Student: The target is a DUF1140 family protein, with this sequence: MTTTDKIVQDYQIKLLKIIFKEIDNLMTKKENADINANKLAENGNSVRTSAYWKSVGNAEFYIKEIYQKLSALAEIDRLFHWSDRLHQEQLKFVSKYPKVMEKYRQTNIAGQ

The starting binder is this nanobody: DVQLVESGGGSVQAGGSLRLSCAASGKTFRIRAMGWFRQAPGKEREGVAAGTVSGGTTYYADSVKGRFTVSLDNAENTVYLQMNSLKPEDTALYYCAAERSGFGLLPRPSDYDYWGQGTQVTVSS

Predicted starting complex, target first:
Amino acid sequence: MTTTDKIVQDYQIKLLKIIFKEIDNLMTKKENADINANKLAENGNSVRTSAYWKSVGNAEFYIKEIYQKLSALAEIDRLFHWSDRLHQEQLKFVSKYPKVMEKYRQTNIAGQ
Amino acid sequence: DVQLVESGGGSVQAGGSLRLSCAASGKTFRIRAMGWFRQAPGKEREGVAAGTVSGGTTYYADSVKGRFTVSLDNAENTVYLQMNSLKPEDTALYYCAAERSGFGLLPRPSDYDYWGQGTQVTVSS
């Protein structure tokens, strides 16, 4: 691999990691929204208030955003399928979220 | 801590309609999505329909699209499956199920945390 090729791949990995961080942040936001929704209902004798439904709605929004970011990762992998380094970085990242990745793959396959 | 009870099953002639209900009790605020499954004799349990509790996203198996509708009544903690234009191949034991993650709509049995006992639907020719 030439010096130029390595520099290009290093830059591509840096861009890919921006998307990874965005997904990590969205996963945290989704988890916090679910925790908040459940806490609101628990503290209110299982009453599902407007604040509860706002938190559930936020969690659902974050899931949609996560799926959009995962679609961006899939497109990057398709465009650069020849780069083992990019592919391995993606495999490493998605191994953090095996359940989400399984659901995402099934949704894309079944929903088409 | 969540219990699901189906009802509304029965016998109907082909072309008829049935409405299944699934009453949830207990800590229902933990549910993020619900699905309907069915199992015919000698076959594996299959997903039929699913939806998020806010009602914003739904999934239907290809074999039921346009004929079945899933809906939620949050005030009654009840989810419905309206089944129209019923066919003999719809004959099965129908199960309600719920899951806490909200991440997926394709109803796989292994992804669901809570299950009902099932209600029988029989469609005759």

Tutor: Every structure and effect we discuss is a computed prediction, not a measurement.

Student: What does S54T+F103L+R108I do to the binder?

Tutor: It ranks higher and becomes the working design. In CDR2, T54 keeps serine's hydrogen bond to target E60, adds a backbone one, and packs against target W53. In CDR3, the smaller L103 loses packing with target M27, K30 and others, while I108 gives up a salt bridge to target E102. No single replacement can be credited.

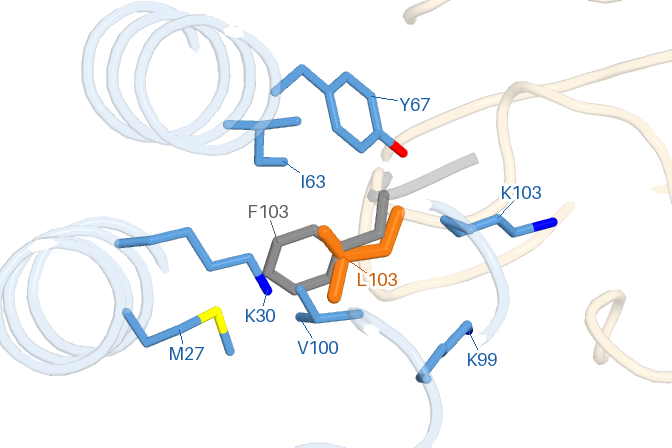
F103L near target M27, K30, I63 and Y67, with the old side chain gray, the new one orange and target residues blue. Each close-up shows one of several predicted models, with close polar atoms joined by dashes; the text follows the consensus of the predictions, so the two can differ.

Student: And R32L+G56H+E99D?

Tutor: Predicted binding is far weaker, with no reliable pose. Leucine cannot reproduce binder R32's salt bridge to target D34 or hydrogen bond to target N38. Binder G56's backbone bond to target K64 and binder E99's salt bridge to target K99 may also suffer.

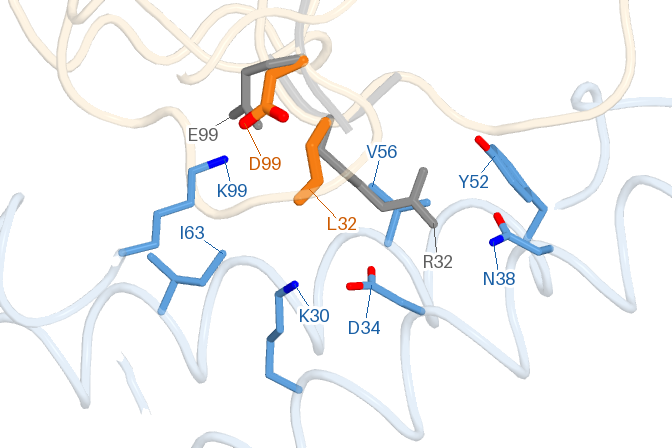
R32L+E99D overlaid on the earlier pose, near target D34, N38 and K99.

Student: What about G104L+D111L?

Tutor: It ranks far lower and cannot be placed with confidence. Binder G104 grazes target K103, and binder D111 pairs with that lysine's charge. Two leucines may crowd it while removing its acidic partner.

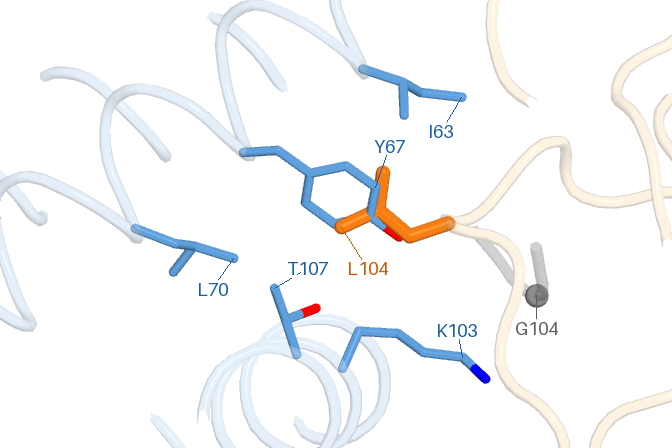
G104L overlaid on the earlier pose, near target Y67, K103 and T107.

Student: How does F29Q+T54D+S101R fare?

Tutor: It is predicted to bind far more weakly, and its pose is uncertain. Glutamine removes a ring resting against target A41 and Y52, aspartate brings negative charge toward target E60, and arginine brings positive charge toward target K30 and K99. Any of these could hurt.

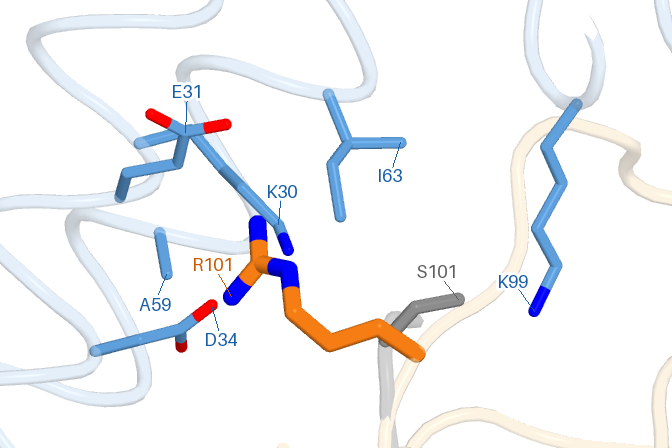
S101R overlaid on the earlier pose, near target K30, D34 and K99.

Student: And R32N+V53W+T54E?

Tutor: This variant ranks far lower, without a dependable structure. Asparagine lacks the charge to pair with target D34, tryptophan adds bulk where valine meets target W53, and glutamate may repel target E60.

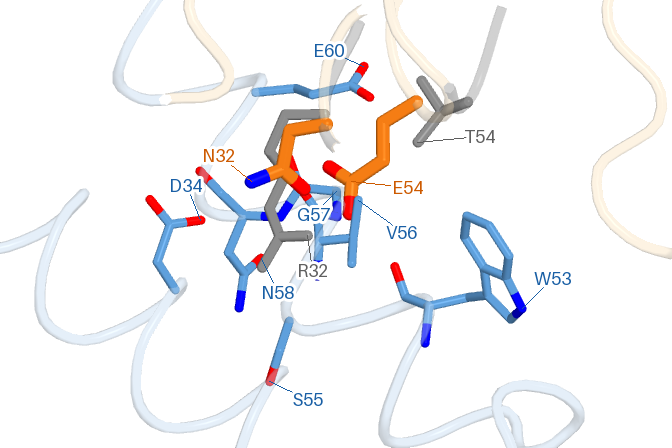
R32N+T54E overlaid on the earlier pose, near target D34, W53 and E60.

Student: What happens with G104Y+L106F?

Tutor: Predicted binding is about the same, so the working design stays. Tyrosine lies against target K99 and K103, and binder D111 gains a salt bridge to target K99, but binder positions 106 and 108 lose their packing with target Q106. The changes may cancel. Evidently bulk at binder 104 can be tolerated.

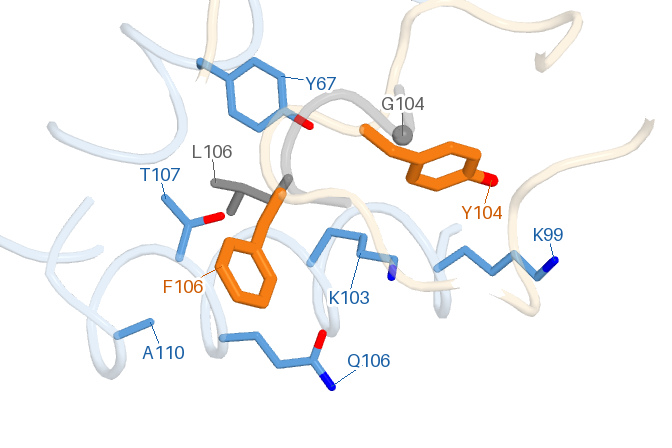
G104Y+L106F with target K99, K103, Q106 and T107.

Student: And F29L+I108V+D111G?

Tutor: It ranks lower. Leucine reaches target S46 and R48 but loses the ring's packing against target N38, E42 and Y52. Valine still meets target Q106, while glycine drops the salt bridge to target K103. The losses seem to outweigh a new salt bridge from binder R30 to target E42.

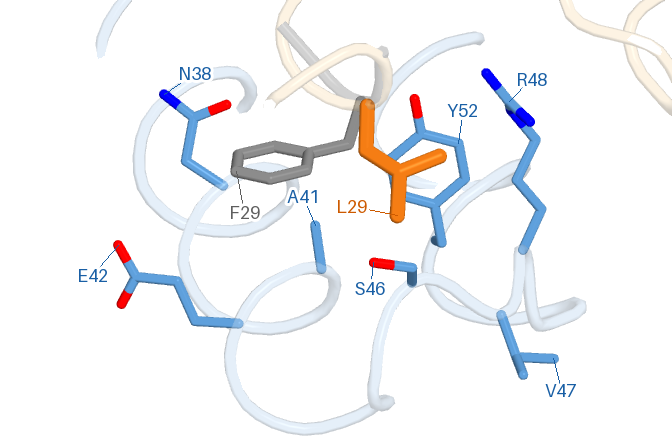
F29L with target N38, A41, R48 and Y52.

Student: What about F29L+T54R?

Tutor: Predicted binding is far weaker, and no trustworthy pose emerges. F29L was also in the previous, milder loss, so suspicion falls on arginine. Although its charge complements target E60, it may be too long for threonine's niche beside target W53.

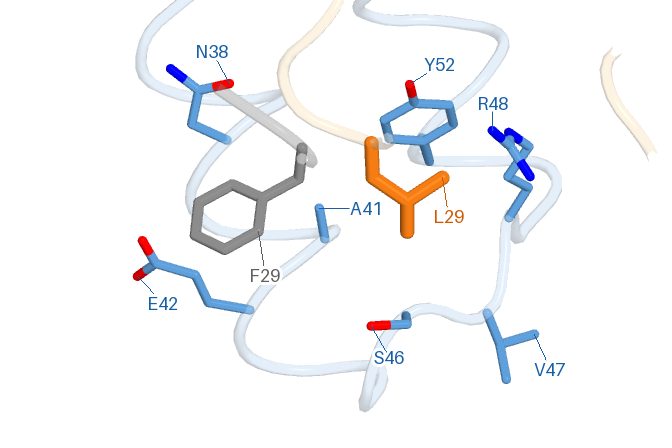
F29L with target A41, E42, S46 and Y52.

Student: How does F29Y+R32N+L106D do?

Tutor: It ranks far lower, with its placement unresolved. Tyrosine preserves a ring, but asparagine cannot form the salt bridge to target D34, and aspartate puts charge where leucine rests against target Q106. This variant cannot separate their effects.

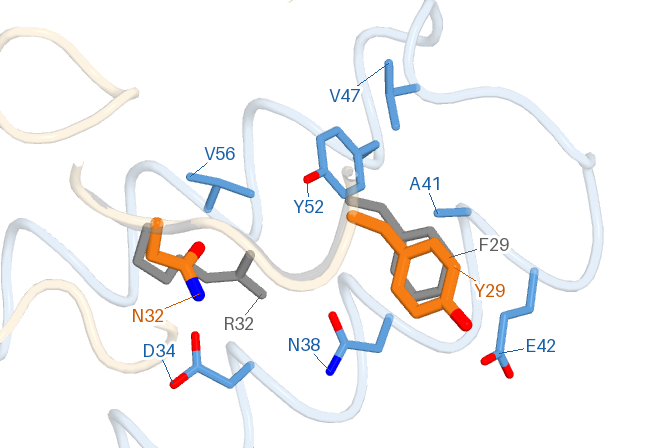
F29Y+R32N overlaid on the earlier pose, near target D34, N38, E42 and Y52.

Student: And R32F alone?

Tutor: It is predicted to bind far more weakly, with no credible pose. This isolates binder R32, in CDR1. A ring might still cover target V56, but offers neither charge for target D34 nor a hydrogen bond for target N38, suggesting those polar contacts are central.

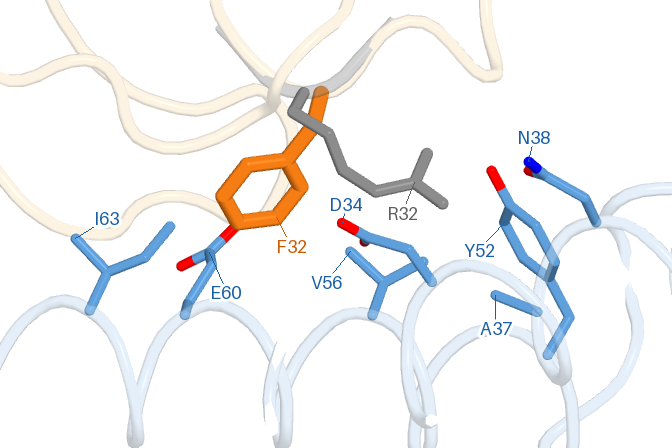
R32F overlaid on the earlier pose, near target D34, N38 and V56.

Student: What about T54I alone?

Tutor: It ranks far lower, and its position on the target is uncertain. Isoleucine branches like threonine but is larger and lacks the hydroxyl. The site beside target E60 appears to prefer a small hydrogen bond donor.

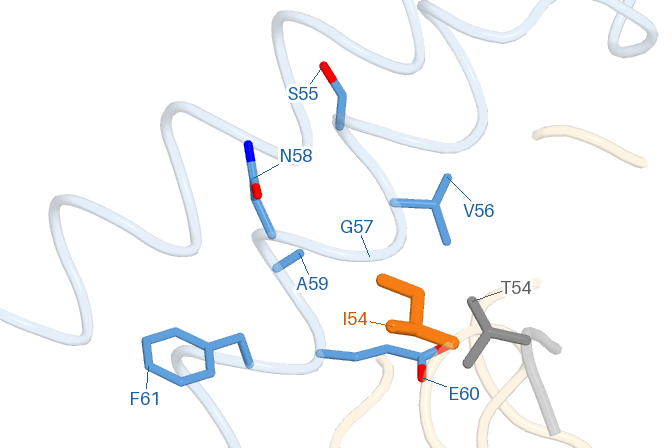
T54I overlaid on the earlier pose, near target V56, G57 and E60.

Student: And F29Y alone?

Tutor: It is predicted to bind more tightly and joins the working design. This CDR1 ring keeps its packing, extends to target S46 and R48, and gains a hydrogen bond to target E42, presumably through the new hydroxyl. Binder framework residues N74 and N77 also bond to target R48, replacing binder A75. The earlier loss with F29Y therefore probably came from its companions.

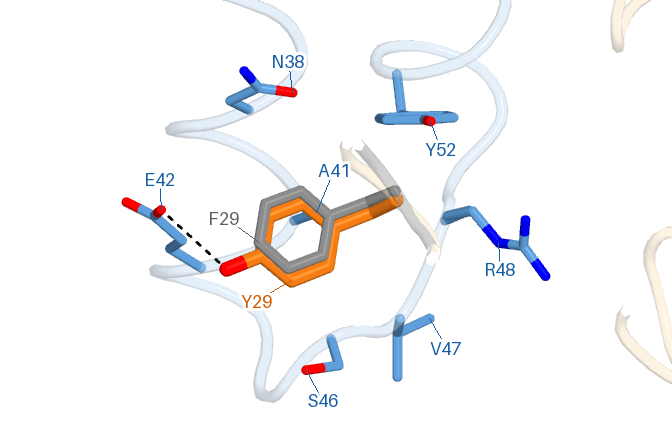
F29Y with target E42, S46, R48 and Y52.

Student: What does S101G+L106P do?

Tutor: Predicted binding is stronger, and both replacements carry forward. Glycine keeps the backbone bond to target K30 but loses serine's bond to target K99. Proline packs against target T107 instead of Q106. New hydrogen bonds join binder T57 to target K64 and, through backbone, binder G104 to target K103. A flexible glycine and a rigid proline may together settle CDR3 into a better shape.

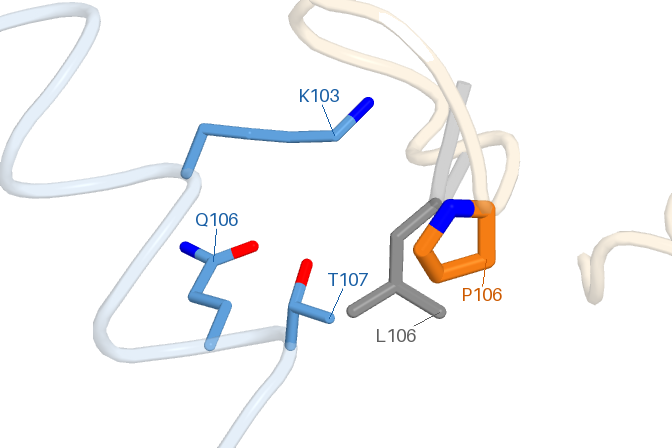
L106P with target K103, Q106 and T107.

Student: And R32K+G104A?

Tutor: It ranks lower. Lysine retains the hydrogen bond to target N38 but touches target D34 without a salt bridge, while alanine loses the backbone bond to target K103. Arginine's reach and forked tip may matter beyond charge, though either replacement could be responsible.

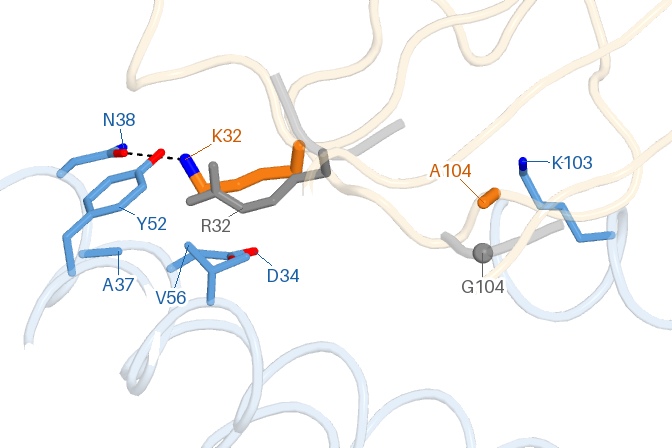
R32K+G104A with target D34, N38, V56 and K103.

Student: How about G56E+L103P?

Tutor: It is predicted to bind more weakly. Proline gains packing against target I63, V100 and K103 but loses the backbone bond to target Y67. Glutamate only brushes target E60 and K64, and binder T57 lets go of that lysine. The lost bonds may outweigh the gains, which include new polar contacts elsewhere.

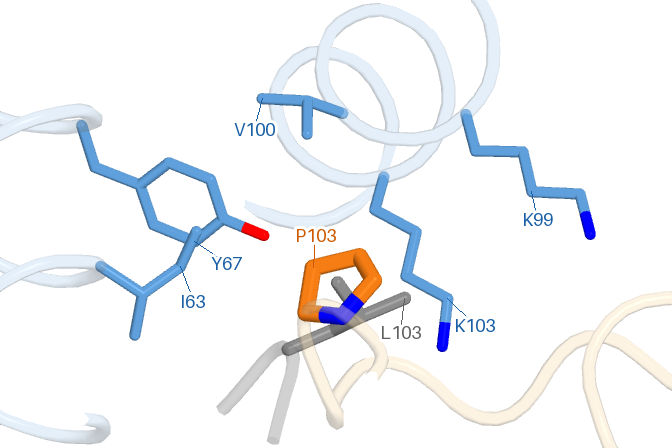
L103P with target I63, Y67, V100 and K103.

Student: And T54L+G56D?

Tutor: Predicted binding is weaker. Leucine adds packing with target W53 but trades threonine's side-chain bond to target E60 for a backbone one. Aspartate puts a like charge near that glutamate, probably at a cost, and binder T57 again loses target K64. The contacts don't explain why this loss is milder than with T54I.

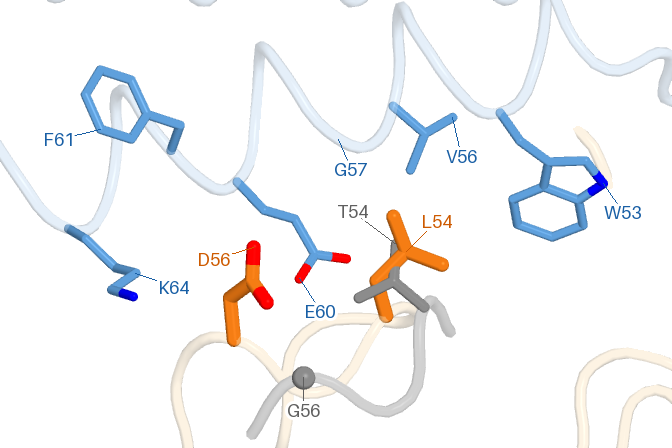
T54L+G56D with target W53, V56, E60 and K64.

Student: What about Y29F+G56F?

Tutor: It ranks about the same, leaving the working design unchanged. Binder F29 loses the hydrogen bond to target E42, while binder F56 packs against target E60 and binder T28 gains bonds to target R48. These may offset the missing hydroxyl.

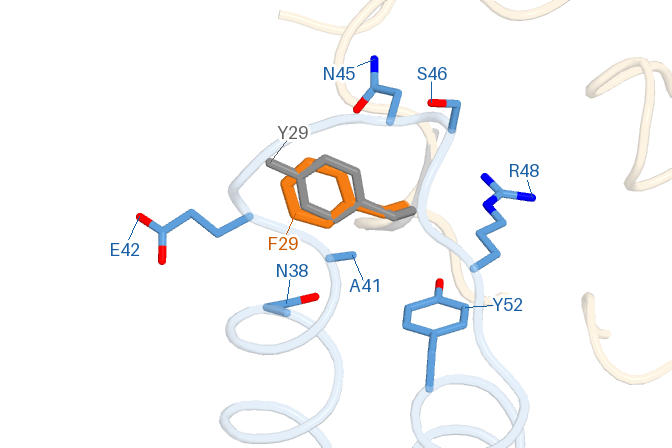
Y29F with target N38, E42, R48 and Y52.

Student: Which design is best overall?

Tutor: The one carrying F29Y+S54T+S101G+F103L+L106P+R108I, which ranks far higher than the start: DVQLVESGGGSVQAGGSLRLSCAASGKTYRIRAMGWFRQAPGKEREGVAAGTVTGGTTYYADSVKGRFTVSLDNAENTVYLQMNSLKPEDTALYYCAAERGGLGLPPIPSDYDYWGQGTQVTVSS

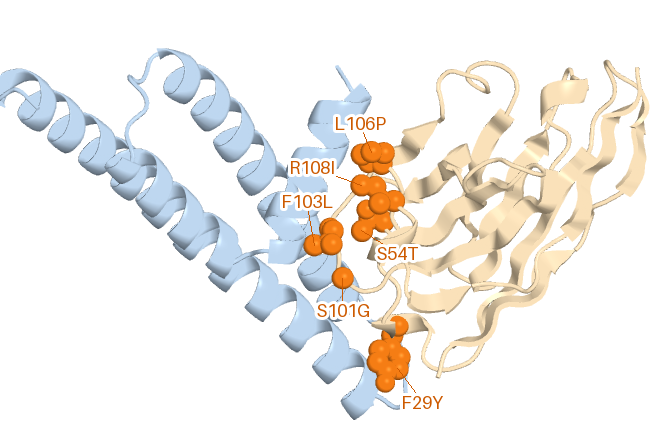
The final complex, with the target pale blue, the binder pale orange and side chains that differ from the start as orange spheres.

Student: So what does this target want from a binder?

Tutor: The predictions favor arginine at binder 32 to engage target D34 and N38, a small hydroxyl-bearing threonine at binder 54 for target E60, and an aromatic ring at binder 29, preferably tyrosine, against target E42 and Y52. Single replacements support each of these.

Less certainly, because the replacements came in groups, they favor a CDR3 with G101, L103, G104 and P106, making backbone bonds with target K30, Y67 and K103, plus an acid at binder 111 to pair with target K103. Binder positions 56 and 104 can accept a ring in some combinations, without net gain. The predictions argue against replacing binder R32, even with lysine, against charged or larger hydrophobic side chains at binder 54, and probably against acids near target E60.